The protein with UniProt accession P78833 presented a chemically mixed site: a loop-like N-terminal segment, helix and strand surfaces, and hydrophobic side chains scattered among charges of both signs. An antibody Fv had to cover the nonpolar patches without burying polar groups unpartnered.

Target sequence: MSFPASTHVYIAKIIGKKGEGDKILDLLSKVNEHVLKSEPFTKTYYFARDAKNPDYIFGLELYDSKEVLENSHKTSNPFLAFANYLTSTHAPLAEPLQLLNFKVVDGHLDKDNLGPDAKDYVLYTEYTGDSATLKQQLTVNPKADTSLIIHSLDDPSLYAVVTRYSKSGIEPGPAEISGATSVSQQVIYSGVGFLNRP

Starting Fv: VH: QVQLQQWGAGLLKPSETLSLTCAVYGGSFSDYYWSWIRQPPGKGLEWIGEIYHSGSTNYNPSLKSRVTISVETSKNQFSLKLSSVTAADTAVYYCARGDYWSGSFDYWGRGTLVTVSS VL: DIEMTQSPDSLAVSLGERATINCRSSQSVLYSSNNKNYLAWYQQNPGQPPKLLIYWASTRESGVPDRFSGSGSGTDFTLTISSLQAEDVAVYYCQQYYSTPYTFGQGTKVEIK

The two are predicted to dock like this:
């Protein structure tokens, strides 16, 4: 699988106050409708809940370039409505929005959207450690429907892996990587959007 | 330690609606699927359906037209309604936790015998 | 629907002897993408709810004695009790969780000969 070298990846960590997850996802579903219709160079636009905290919203966004993001997505009316809600005096976030910048190292996307009736989950795993060692040890899982290895543009020691299987029952726990000094995993479910443009 | 406690009426007449509630104690409500499973006396187990804390449901197609499973997340409770009961619906009804990671049922309620009179 | 068929329907085994229960699914419960068999085994004592023994076809649930083991793949599975104890007198069920509706075998009653 190849991605253009210009491919820009965002990981969004949106930690809402208690009860805010539904509204945040509702606004993001409207952004997704606009992205599908009007932003053909957006490869992935997927937002979903953390399985342990339903008000913690995880986002995965892939754009053909950072310029696509800045010139079309950030200026759209649905995005502005979403962004204005997050910064409103209602103050829906428990923590400041985290928007992490990555590039693609290797991997593939799938064509299936995660629907509310699917038992499929997405695993998002962060590995921190020696960059060269992590790059060598992290490998694409060819049996996964989505297997994406990304490297932080903000923190060279940080890699992340996004994995999806089309059937439920994925064995929990991250792969052991000897080069990692820190590992964290999120299980993500019941999202809106797409992992690969239909 | 996770415990599931269930309650509801145990004796019904034909055409009535079966209604059972299950409360979850000692564990996370939001990380699991919650199921209803029934067992006619002296017979095997039949999965009725499941619900996630979001309200998302999956039902056994054989019962789908008569089944409603609902959730009250603020109380860590979920419930079963089965409409238009007949003698064939006489069974012990169990609530159970679906283990997301293994996909199996690791905790069960004690069961409620529901008898539909003739 | 995936049908689950157990054999035998009942089994009498001397104390300390090996008990073997078979389960067959009407279609494969092996998911090729993760190489996992979506199959569980339960023990049910009279008047009590089922108790999970084995999941993923061969993984023992925490607290289950080593004498219980599961094996098999695809469509054919086996629960083995290596040395039957008095407390193992129960009905045993297999269950697939590959797809909804989740379905159980008809059960196998194990008794002491």
């Amino acid at each position: 699988m190849s991605f253009p070298a210009s491919t820009h990846v965002y990981i969004a960590k949106i930690i809402g106050k208690k009860g805010e997850g539904d509204k945040i996802l509702d606004l993001l579903s409207k952004v997704n409708e606009h992205v599908l219709k009007s932003e053909p160079f957006t490869k992935t636009y997927y937002f979903a809940r953390d399985a342990k905290n339903p008000d913690y919203i995880f986002g995965l966004e892939l754009y053909d370039s950072k310029e696509v993001l800045e010139n079309s997505h950030k200026t759209s009316n649905p995005f502005l409505a979403f962004a204005n809600y997050l910064t409103s005096t209602h103050a829906p976030l428990a923590e400041p929005l985290q928007l992490l910048n990555f590039k693609v190292v290797d991997g593939h996307l799938d064509k299936d959207n995660l629907g509310p009736d699917a038992k499929d989950y997405v695993l998002y795993t962060e590995y921190t450690g020696d960059s060269a060692t992590l790059k060598q040890q992290l490998t694409v899982n060819p049996k996964a429907d989505t297997s994406l290895i990304i490297h932080s543009l903000d923190d060279p020691s940080l890699y992340a892996v996004v994995t999806r299987y089309s059937k439920s029952g994925i064995e929990p726990g991250p792969a052991e990587i000897s080069g990692a000094t820190s590992v964290s995993q999120q299980v993500i479910y019941s999202g809106v959007g797409f992992l690969n443009r239909p | 330690q996770v415990q599931l406690q269930q309650w509801g009426a145990g004796l019904l007449k034909p055409s009535e609606t079966l209604s059972l509630t299950c409360a979850v104690y000692g564990g996370s409500f939001s990380d699991y699927y919650w199921s209803w499973i029934r067992q006619p006396p002296g017979k095997g187990l039949e999965w009725i359906g499941e619900i996630y804390h979001s309200g998302s449901t999956n039902y056994n197609p054989s019962l789908k037209s008569r089944v409603t499973i609902s959730v009250e997340t603020s109380k860590n409770q979920f419930s079963l309604k089965l409409s238009s009961v007949t003698a064939a619906d006489t069974a012990v009804y169990y609530c159970a936790r679906g283990d997301y990671w293994s996909g199996s049922f690791d905790y069960w309620g004690r069961g409620t015998l529901v008898t539909v009179s003739s | 629907d995936i049908e689950m068929t157990q054999s035998p329907d009942s089994l009498a085994v001397s104390l300390g002897e090996r008990a073997t229960i078979n389960c067959r699914s009407s279609q494969s419960v092996l998911y090729s993408s993760n190489n996992k068999n979506y199959l569980a085994w339960y023990q049910q004592n009279p008047g009590q709810p089922p108790k999970l023994l084995i999941y993923w076809a061969s993984t023992r649930e925490s607290g289950v004695p080593d004498r219980f083991s599961g094996s098999g793949s695809g469509t054919d599975f086996t629960l083995t009790i290596s040395s039957l104890q008095a407390e193992d007198v129960a009905v045993y069920y297999c269950q697939q969780y590959y797809s909804t509706p989740y379905t159980f075998g008809q059960g196998t009653k194990v008794e002491i000969k």

All structures and binding outcomes here were computed predictions, and none came from an assay. Residues were numbered sequentially along each chain, rather than by an antibody convention. Each step modified the best design so far, called the parent sequence.

## Step 1: Heavy-chain 58 and 102

The heavy chain received aspartate in place of Asn58 (CDR-H2) and glutamate in place of Ser102 (CDR-H3). The starting Fv could not be placed reliably, so neither old residue had assignable contacts. The effect on predicted binding was strongly favorable, and both replacements were kept. Asp58 formed a salt bridge with target Lys135, while Glu102 only grazed target Ser6. The charge pair may have anchored the complex, but neither replacement was tested alone.

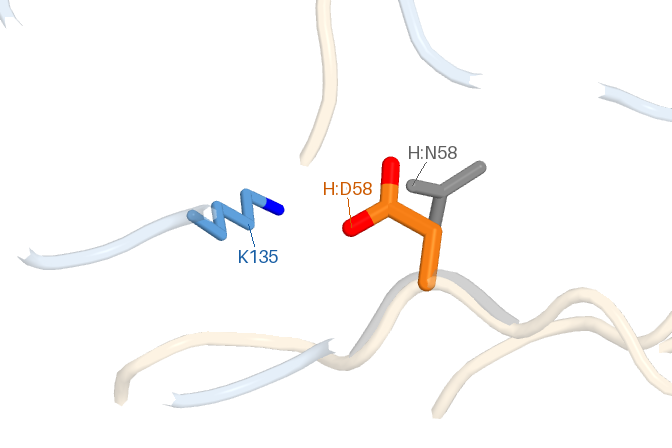
Aspartate in place of heavy-chain Asn58 near target Lys135, with the old binder overlaid on the new pose (old side chain gray, new orange, target blue). These views use one predicted model apiece and draw its polar contacts as dashes; the discussion ignores those that don't recur across predictions.

## Step 2: Heavy-chain 101 and 102

CDR-H3 took aspartate in place of Trp101 and tryptophan in place of Glu102. Trp101 had made a backbone hydrogen bond to target Ser6 and rested against target His8, Tyr63, Asp64, Ser65, Lys66 and Leu69. When this pair was introduced, predicted binding was greatly weakened, and the parent sequence stood. No credible complex remained to show which replacement was responsible.

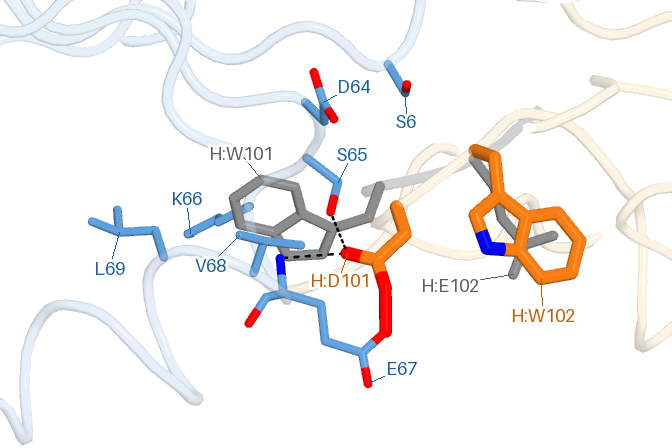
Aspartate in place of heavy-chain Trp101 and tryptophan in place of Glu102, with target Ser6 and Asp64 through Leu69.

## Step 3: Heavy-chain 102

Tryptophan in place of heavy-chain Glu102, which only brushed target Serine 6, was tried alone. It seemed to diminish predicted affinity sharply and was dropped. The Fv again lacked a reliable placement. Added bulk or lost charge may have mattered, though the sparse original contact did not explain so large a loss.

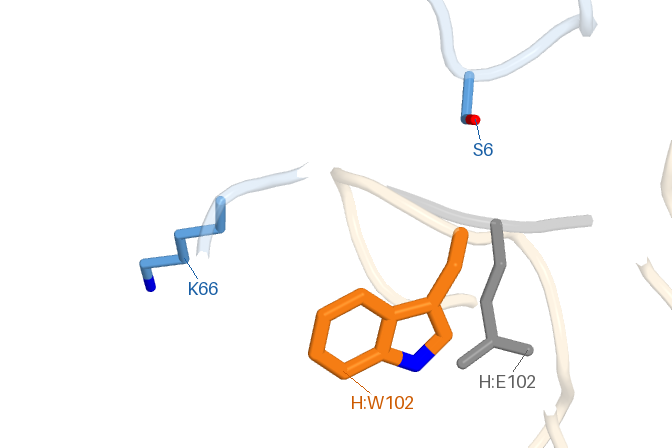
Tryptophan in place of heavy-chain Glu102, with target Ser6 and Lys66.

## Step 4: Heavy-chain 56 and 105

The heavy chain received tyrosine in place of Ser56 (CDR-H2) and leucine in place of Phe105 (CDR-H3). Ser56 had skimmed target His151, Ser152, Leu153 and Pro156, whereas Phe105 had no persistent target contact. With both swapped in, the Fv ended up a much stronger predicted binder and became the parent sequence. Tyr56 lay against target Lys103, His151 and Leu153, plausibly filling space that serine could not. Leu105 stayed out of contact, although an indirect contribution remained possible.

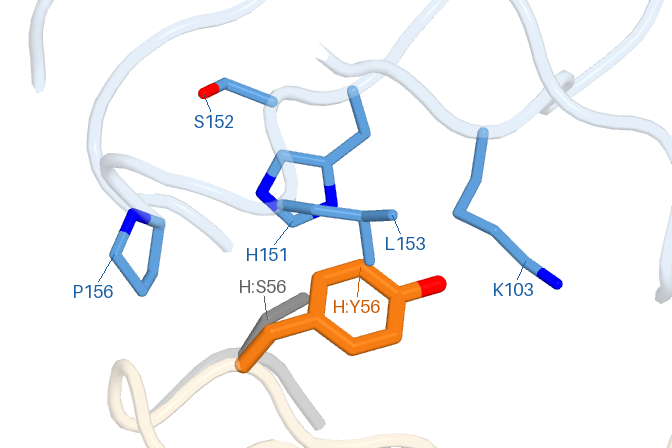
Tyrosine in place of heavy-chain Ser56, with target Lys103, His151, Ser152, Leu153 and Pro156.

## Step 5: Light-chain 33

CDR-L1 took aspartate in place of light-chain Ser33, which leaned on target Lys43. With it, the modelled binder held the target about as firmly, and serine was retained. Asp33 still touched Lys43, and light-chain Gln27 and Asn34 reached target Met1 and Phe41, respectively. No salt bridge appeared, which may explain why the complementary charge brought no benefit.

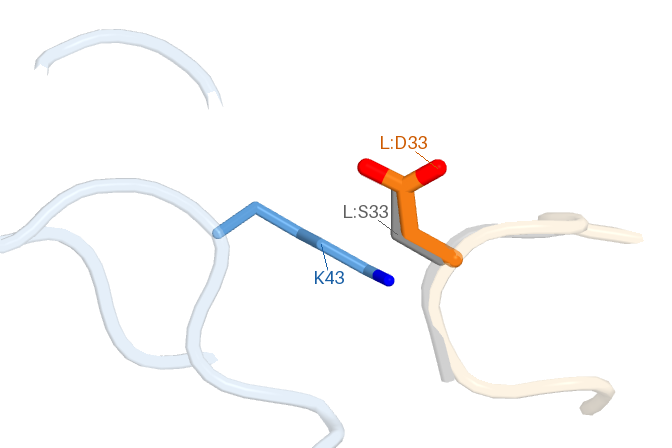
Aspartate in place of light-chain Ser33, with target Lys43.

## Step 6: Heavy-chain 101 and 102, light-chain 100

Aspartate in place of heavy-chain Trp101 and tryptophan in place of Glu102 were combined with tyrosine in place of light-chain Thr100 (CDR-L3). Thr100 had lightly touched target Ala5. The effect on predicted binding was detrimental, so none was kept.

The Fv shifted. Heavy-chain Trp102 took over most of the patch that Trp101 had covered, and Asp101 kept only the backbone bond to target Ser6. Light-chain Tyr100 met target Ala5 and hydrogen-bonded to target Lys103. However, heavy-chain Tyr100 lost target His8, heavy-chain Tyr33 lost target Leu153, and heavy-chain Asp31 approached the like-charged target Glu70. These costs probably outweighed the gains.

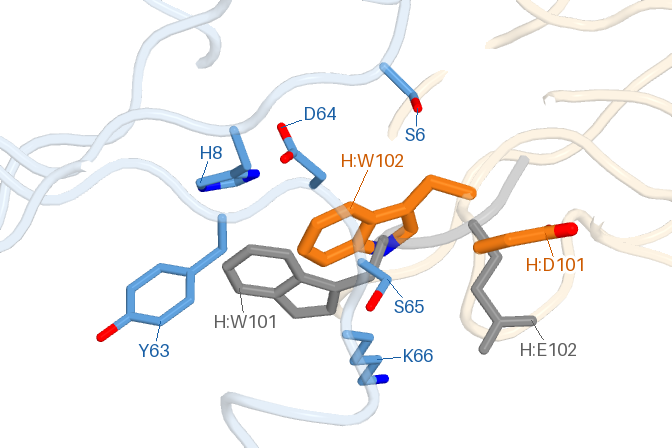
Aspartate in place of heavy-chain Trp101 and tryptophan in place of Glu102, with the old binder overlaid on the new pose near target Ser6, His8 and Tyr63 through Lys66.

## Step 7: Light-chain 98

CDR-L3 received lysine in place of light-chain Tyr98. The tyrosine had hydrogen-bonded to the backbone of target Ser2, covered target Phe3 and Pro4, and paired backbone to backbone with target Ala5. When lysine was introduced, computed binding was severely weakened, and it was rejected. No dependable pose emerged, suggesting that a flexible, charged chain could not replace the ring against the target's N-terminal segment.

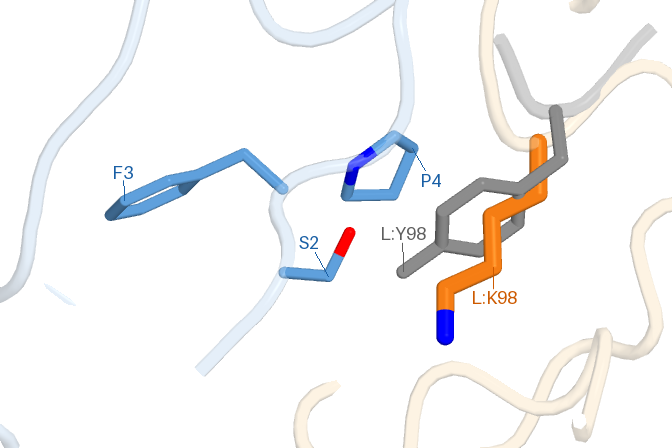
Lysine in place of light-chain Tyr98, with target Ser2, Phe3 and Pro4.

## Step 8: Heavy-chain 102, light-chain 100

This step paired tryptophan in place of heavy-chain Glu102 with tyrosine in place of light-chain Thr100, residues that had grazed target Ser6 and Ala5, respectively. The pair seemed to diminish predicted affinity greatly and was discarded. The new tyrosine contacted target Ala5 and hydrogen-bonded to target Lys103, but Trp102 hardly reached the target. Light-chain Ser33, Asn34 and Tyr98 lost contacts with target Lys43, Asp64 and Ser2. The loss exceeded that in step 6, which also carried heavy-chain Asp101, so adjacent tryptophans may have crowded CDR-H3.

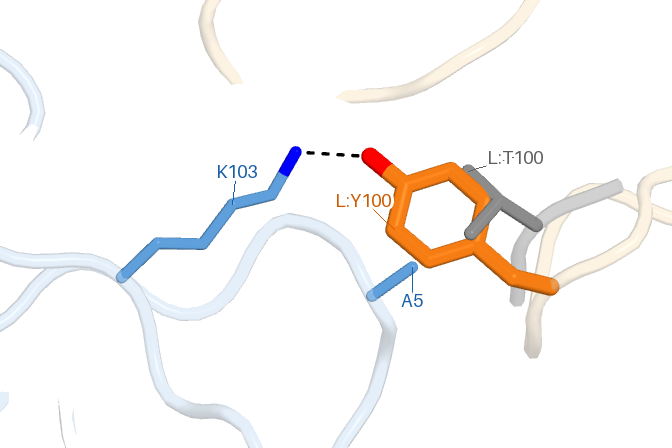
Tyrosine in place of light-chain Thr100, with target Ala5 and Lys103.

## Step 9: Heavy-chain 98 and 101, light-chain 100

CDR-H3 took glutamate in place of Gly98, which had no lasting target contact, and aspartate in place of the broadly engaged Trp101, alongside tyrosine in place of light-chain Thr100. The Fv ended up a weaker predicted binder, leaving the parent sequence unchanged. Glu98 found no target partner, while the new tyrosine again bonded to target Lys103. Asp101 pressed against target Glu67, and heavy-chain Tyr100 left target His8 for Lys66, Glu67 and Asn71. Repulsion between carboxylates was one plausible cause.

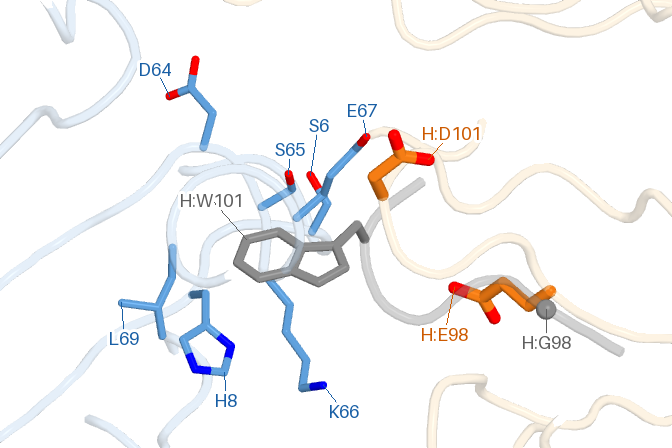
Aspartate in place of heavy-chain Trp101 and glutamate in place of Gly98, with target Ser6, His8 and Asp64 through Glu67.

## Step 10: Heavy-chain 33 and 101, light-chain 100 and 102

The heavy chain received phenylalanine in place of Tyr33 (CDR-H1) and aspartate in place of Trp101. The light chain received tyrosine in place of Thr100 and tryptophan in place of Tyr102. Tyr33 had contacted target Lys103 and Leu153, hydrogen-bonding to the lysine, and both light-chain residues had bordered target Ala5. With these replacements, the modelled binder held the target more firmly, and all four entered the parent sequence.

Heavy-chain Phe33 kept the packing without the hydrogen bond, and both new light-chain rings rested on target Ala5. Heavy-chain Asp101 sat against target Ser65 and Lys66 and hydrogen-bonded to the backbone of Lys66 and Glu67. This resembled a carboxylate capping the free amides at the start of a helix. Asp101 had also appeared in losing designs, however, so the gain could be credited only to the combination.

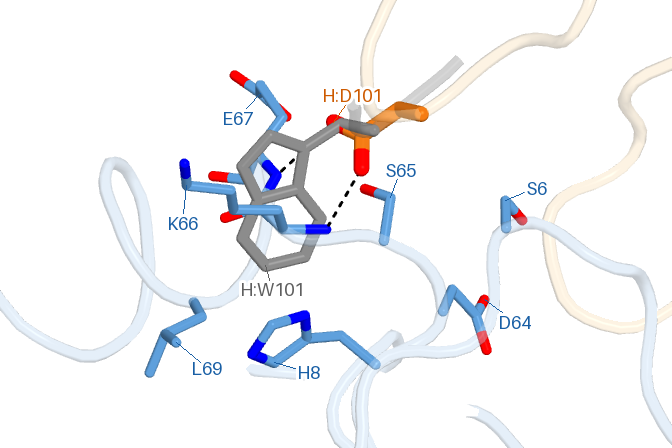
Aspartate in place of heavy-chain Trp101, with target Ser6, His8, Asp64 through Glu67, and Leu69.

## Step 11: Heavy-chain 99

CDR-H3 took arginine in place of Asp99, which had no consistent target contact. The effect on computed binding was detrimental, and aspartate stayed. Arg99 formed a salt bridge with target Glu67, and heavy-chain Asp31 formed another with target Lys66 while nearing target Glu70. Meanwhile, heavy-chain Asp58 lost its bridge to target Lys135, Tyr56 its contact with target Lys103, and Tyr100 its hydrogen bond to target His8. The new charge pairs apparently drew the heavy chain away from more useful interactions.

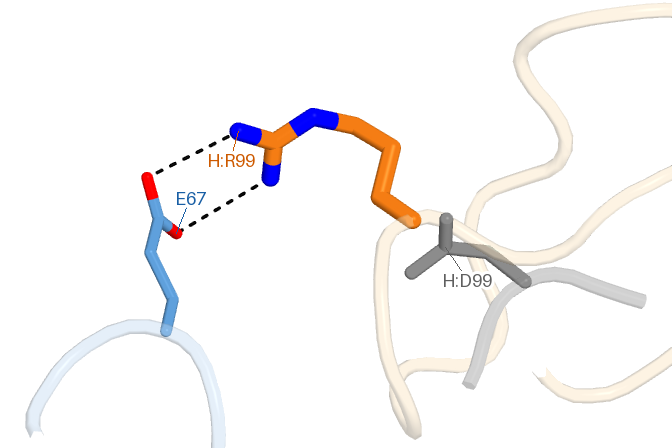
Arginine in place of heavy-chain Asp99, with target Glu67.

## Step 12: Heavy-chain 55 and 56, light-chain 98

CDR-H2 received histidine in place of Gly55 and asparagine in place of Tyr56, with methionine in place of light-chain Tyr98. Gly55 had brushed target Pro156, Tyr56 had covered target Lys103, His151 and Leu153, and Tyr98 had engaged target Pro4 and Ala5. When these were introduced, predicted binding was greatly weakened, and all were dropped. The complex could not be modelled with confidence. Removing two interface rings was a likely cause, though losing glycine might also have strained its loop.

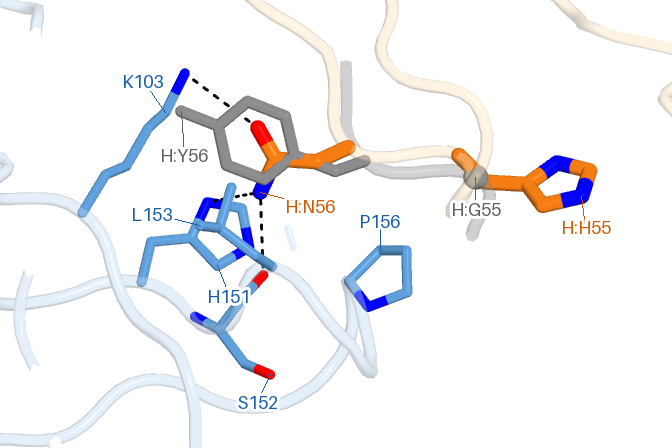
Asparagine in place of heavy-chain Tyr56 and histidine in place of Gly55, with target Lys103, His151, Leu153 and Pro156.

## Step 13: Light-chain 32

CDR-L1 took lysine in place of Ser32, which made no stable contact with the target. This seemed to leave predicted affinity intact and was not carried forward. Neighboring contacts rearranged, but Lys32 also stayed clear of the target, presumably leaving its charge solvated.

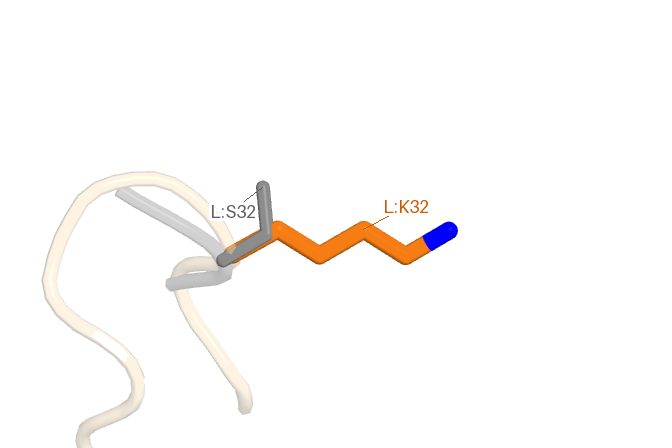
Lysine in place of light-chain Ser32, with no target residue near enough to draw.

## Step 14: Heavy-chain 102, light-chain 34

Tryptophan in place of heavy-chain Glu102, by now without a regular target contact, accompanied histidine in place of light-chain Asn34 (CDR-L1), which touched target Phe41. The Fv ended up a far weaker predicted binder, and neither was kept. It had no trustworthy pose. Trp102 alone had been damaging earlier, so the histidine could not be judged separately.

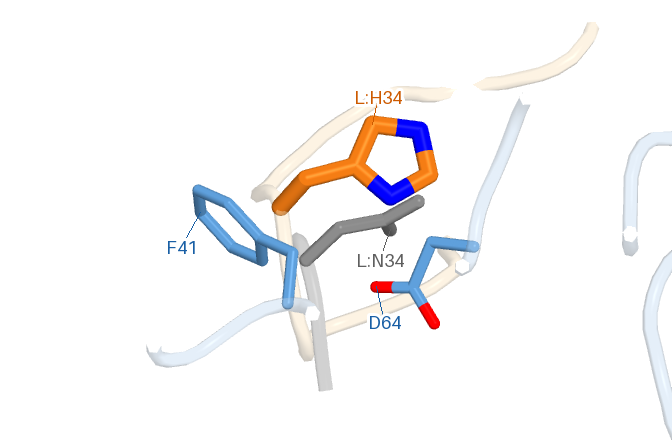
Histidine in place of light-chain Asn34, with target Phe41 and Asp64.

## The resulting design

The best design came from step 10 and also carried the replacements from steps 1 and 4. Its predicted binding was far better than that of the starting Fv, with moderate confidence in the interface.

Final Fv: VH: QVQLQQWGAGLLKPSETLSLTCAVYGGSFSDYFWSWIRQPPGKGLEWIGEIYHSGYTDYNPSLKSRVTISVETSKNQFSLKLSSVTAADTAVYYCARGDYDEGSLDYWGRGTLVTVSS VL: DIEMTQSPDSLAVSLGERATINCRSSQSVLYSSNNKNYLAWYQQNPGQPPKLLIYWASTRESGVPDRFSGSGSGTDFTLTISSLQAEDVAVYYCQQYYSYPWTFGQGTKVEIK

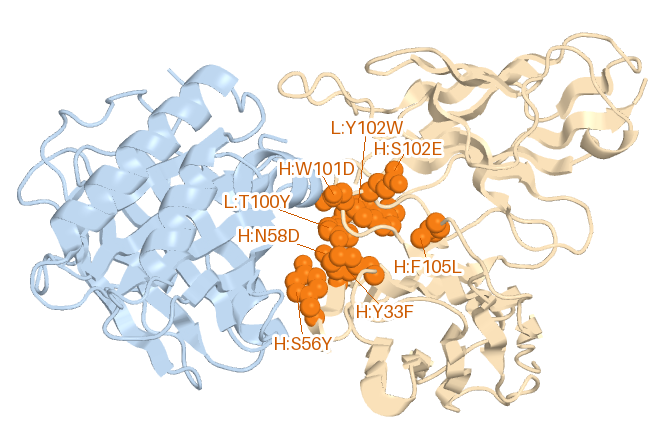
The whole final complex, with the target pale blue, the binder pale orange and side chains that differ from the start as orange spheres.

The predictions favored aromatic rings on two patches: heavy-chain Phe33, Tyr52, Tyr56 and Tyr100 around target Leu153, Lys103 and His8, and light-chain Tyr31, Tyr38, Tyr98, Tyr100 and Trp102 along target Pro4 to Ser6. They also favored short acids with specific partners: heavy-chain Asp58 at target Lys135 and, with its accompanying replacements, heavy-chain Asp101 at the backbone of target Lys66 and Glu67. Light-chain positions 32 and 33 tolerated the charges tried, without benefit.

The predictions disfavored tryptophan at heavy-chain 102 in every combination, arginine at heavy-chain 99, and designs lacking the ring at light-chain 98. Designs that brought binder acids near the side chains of target Glu67 or Glu70, or gave up the hydrogen bond to target His8, also fared worse.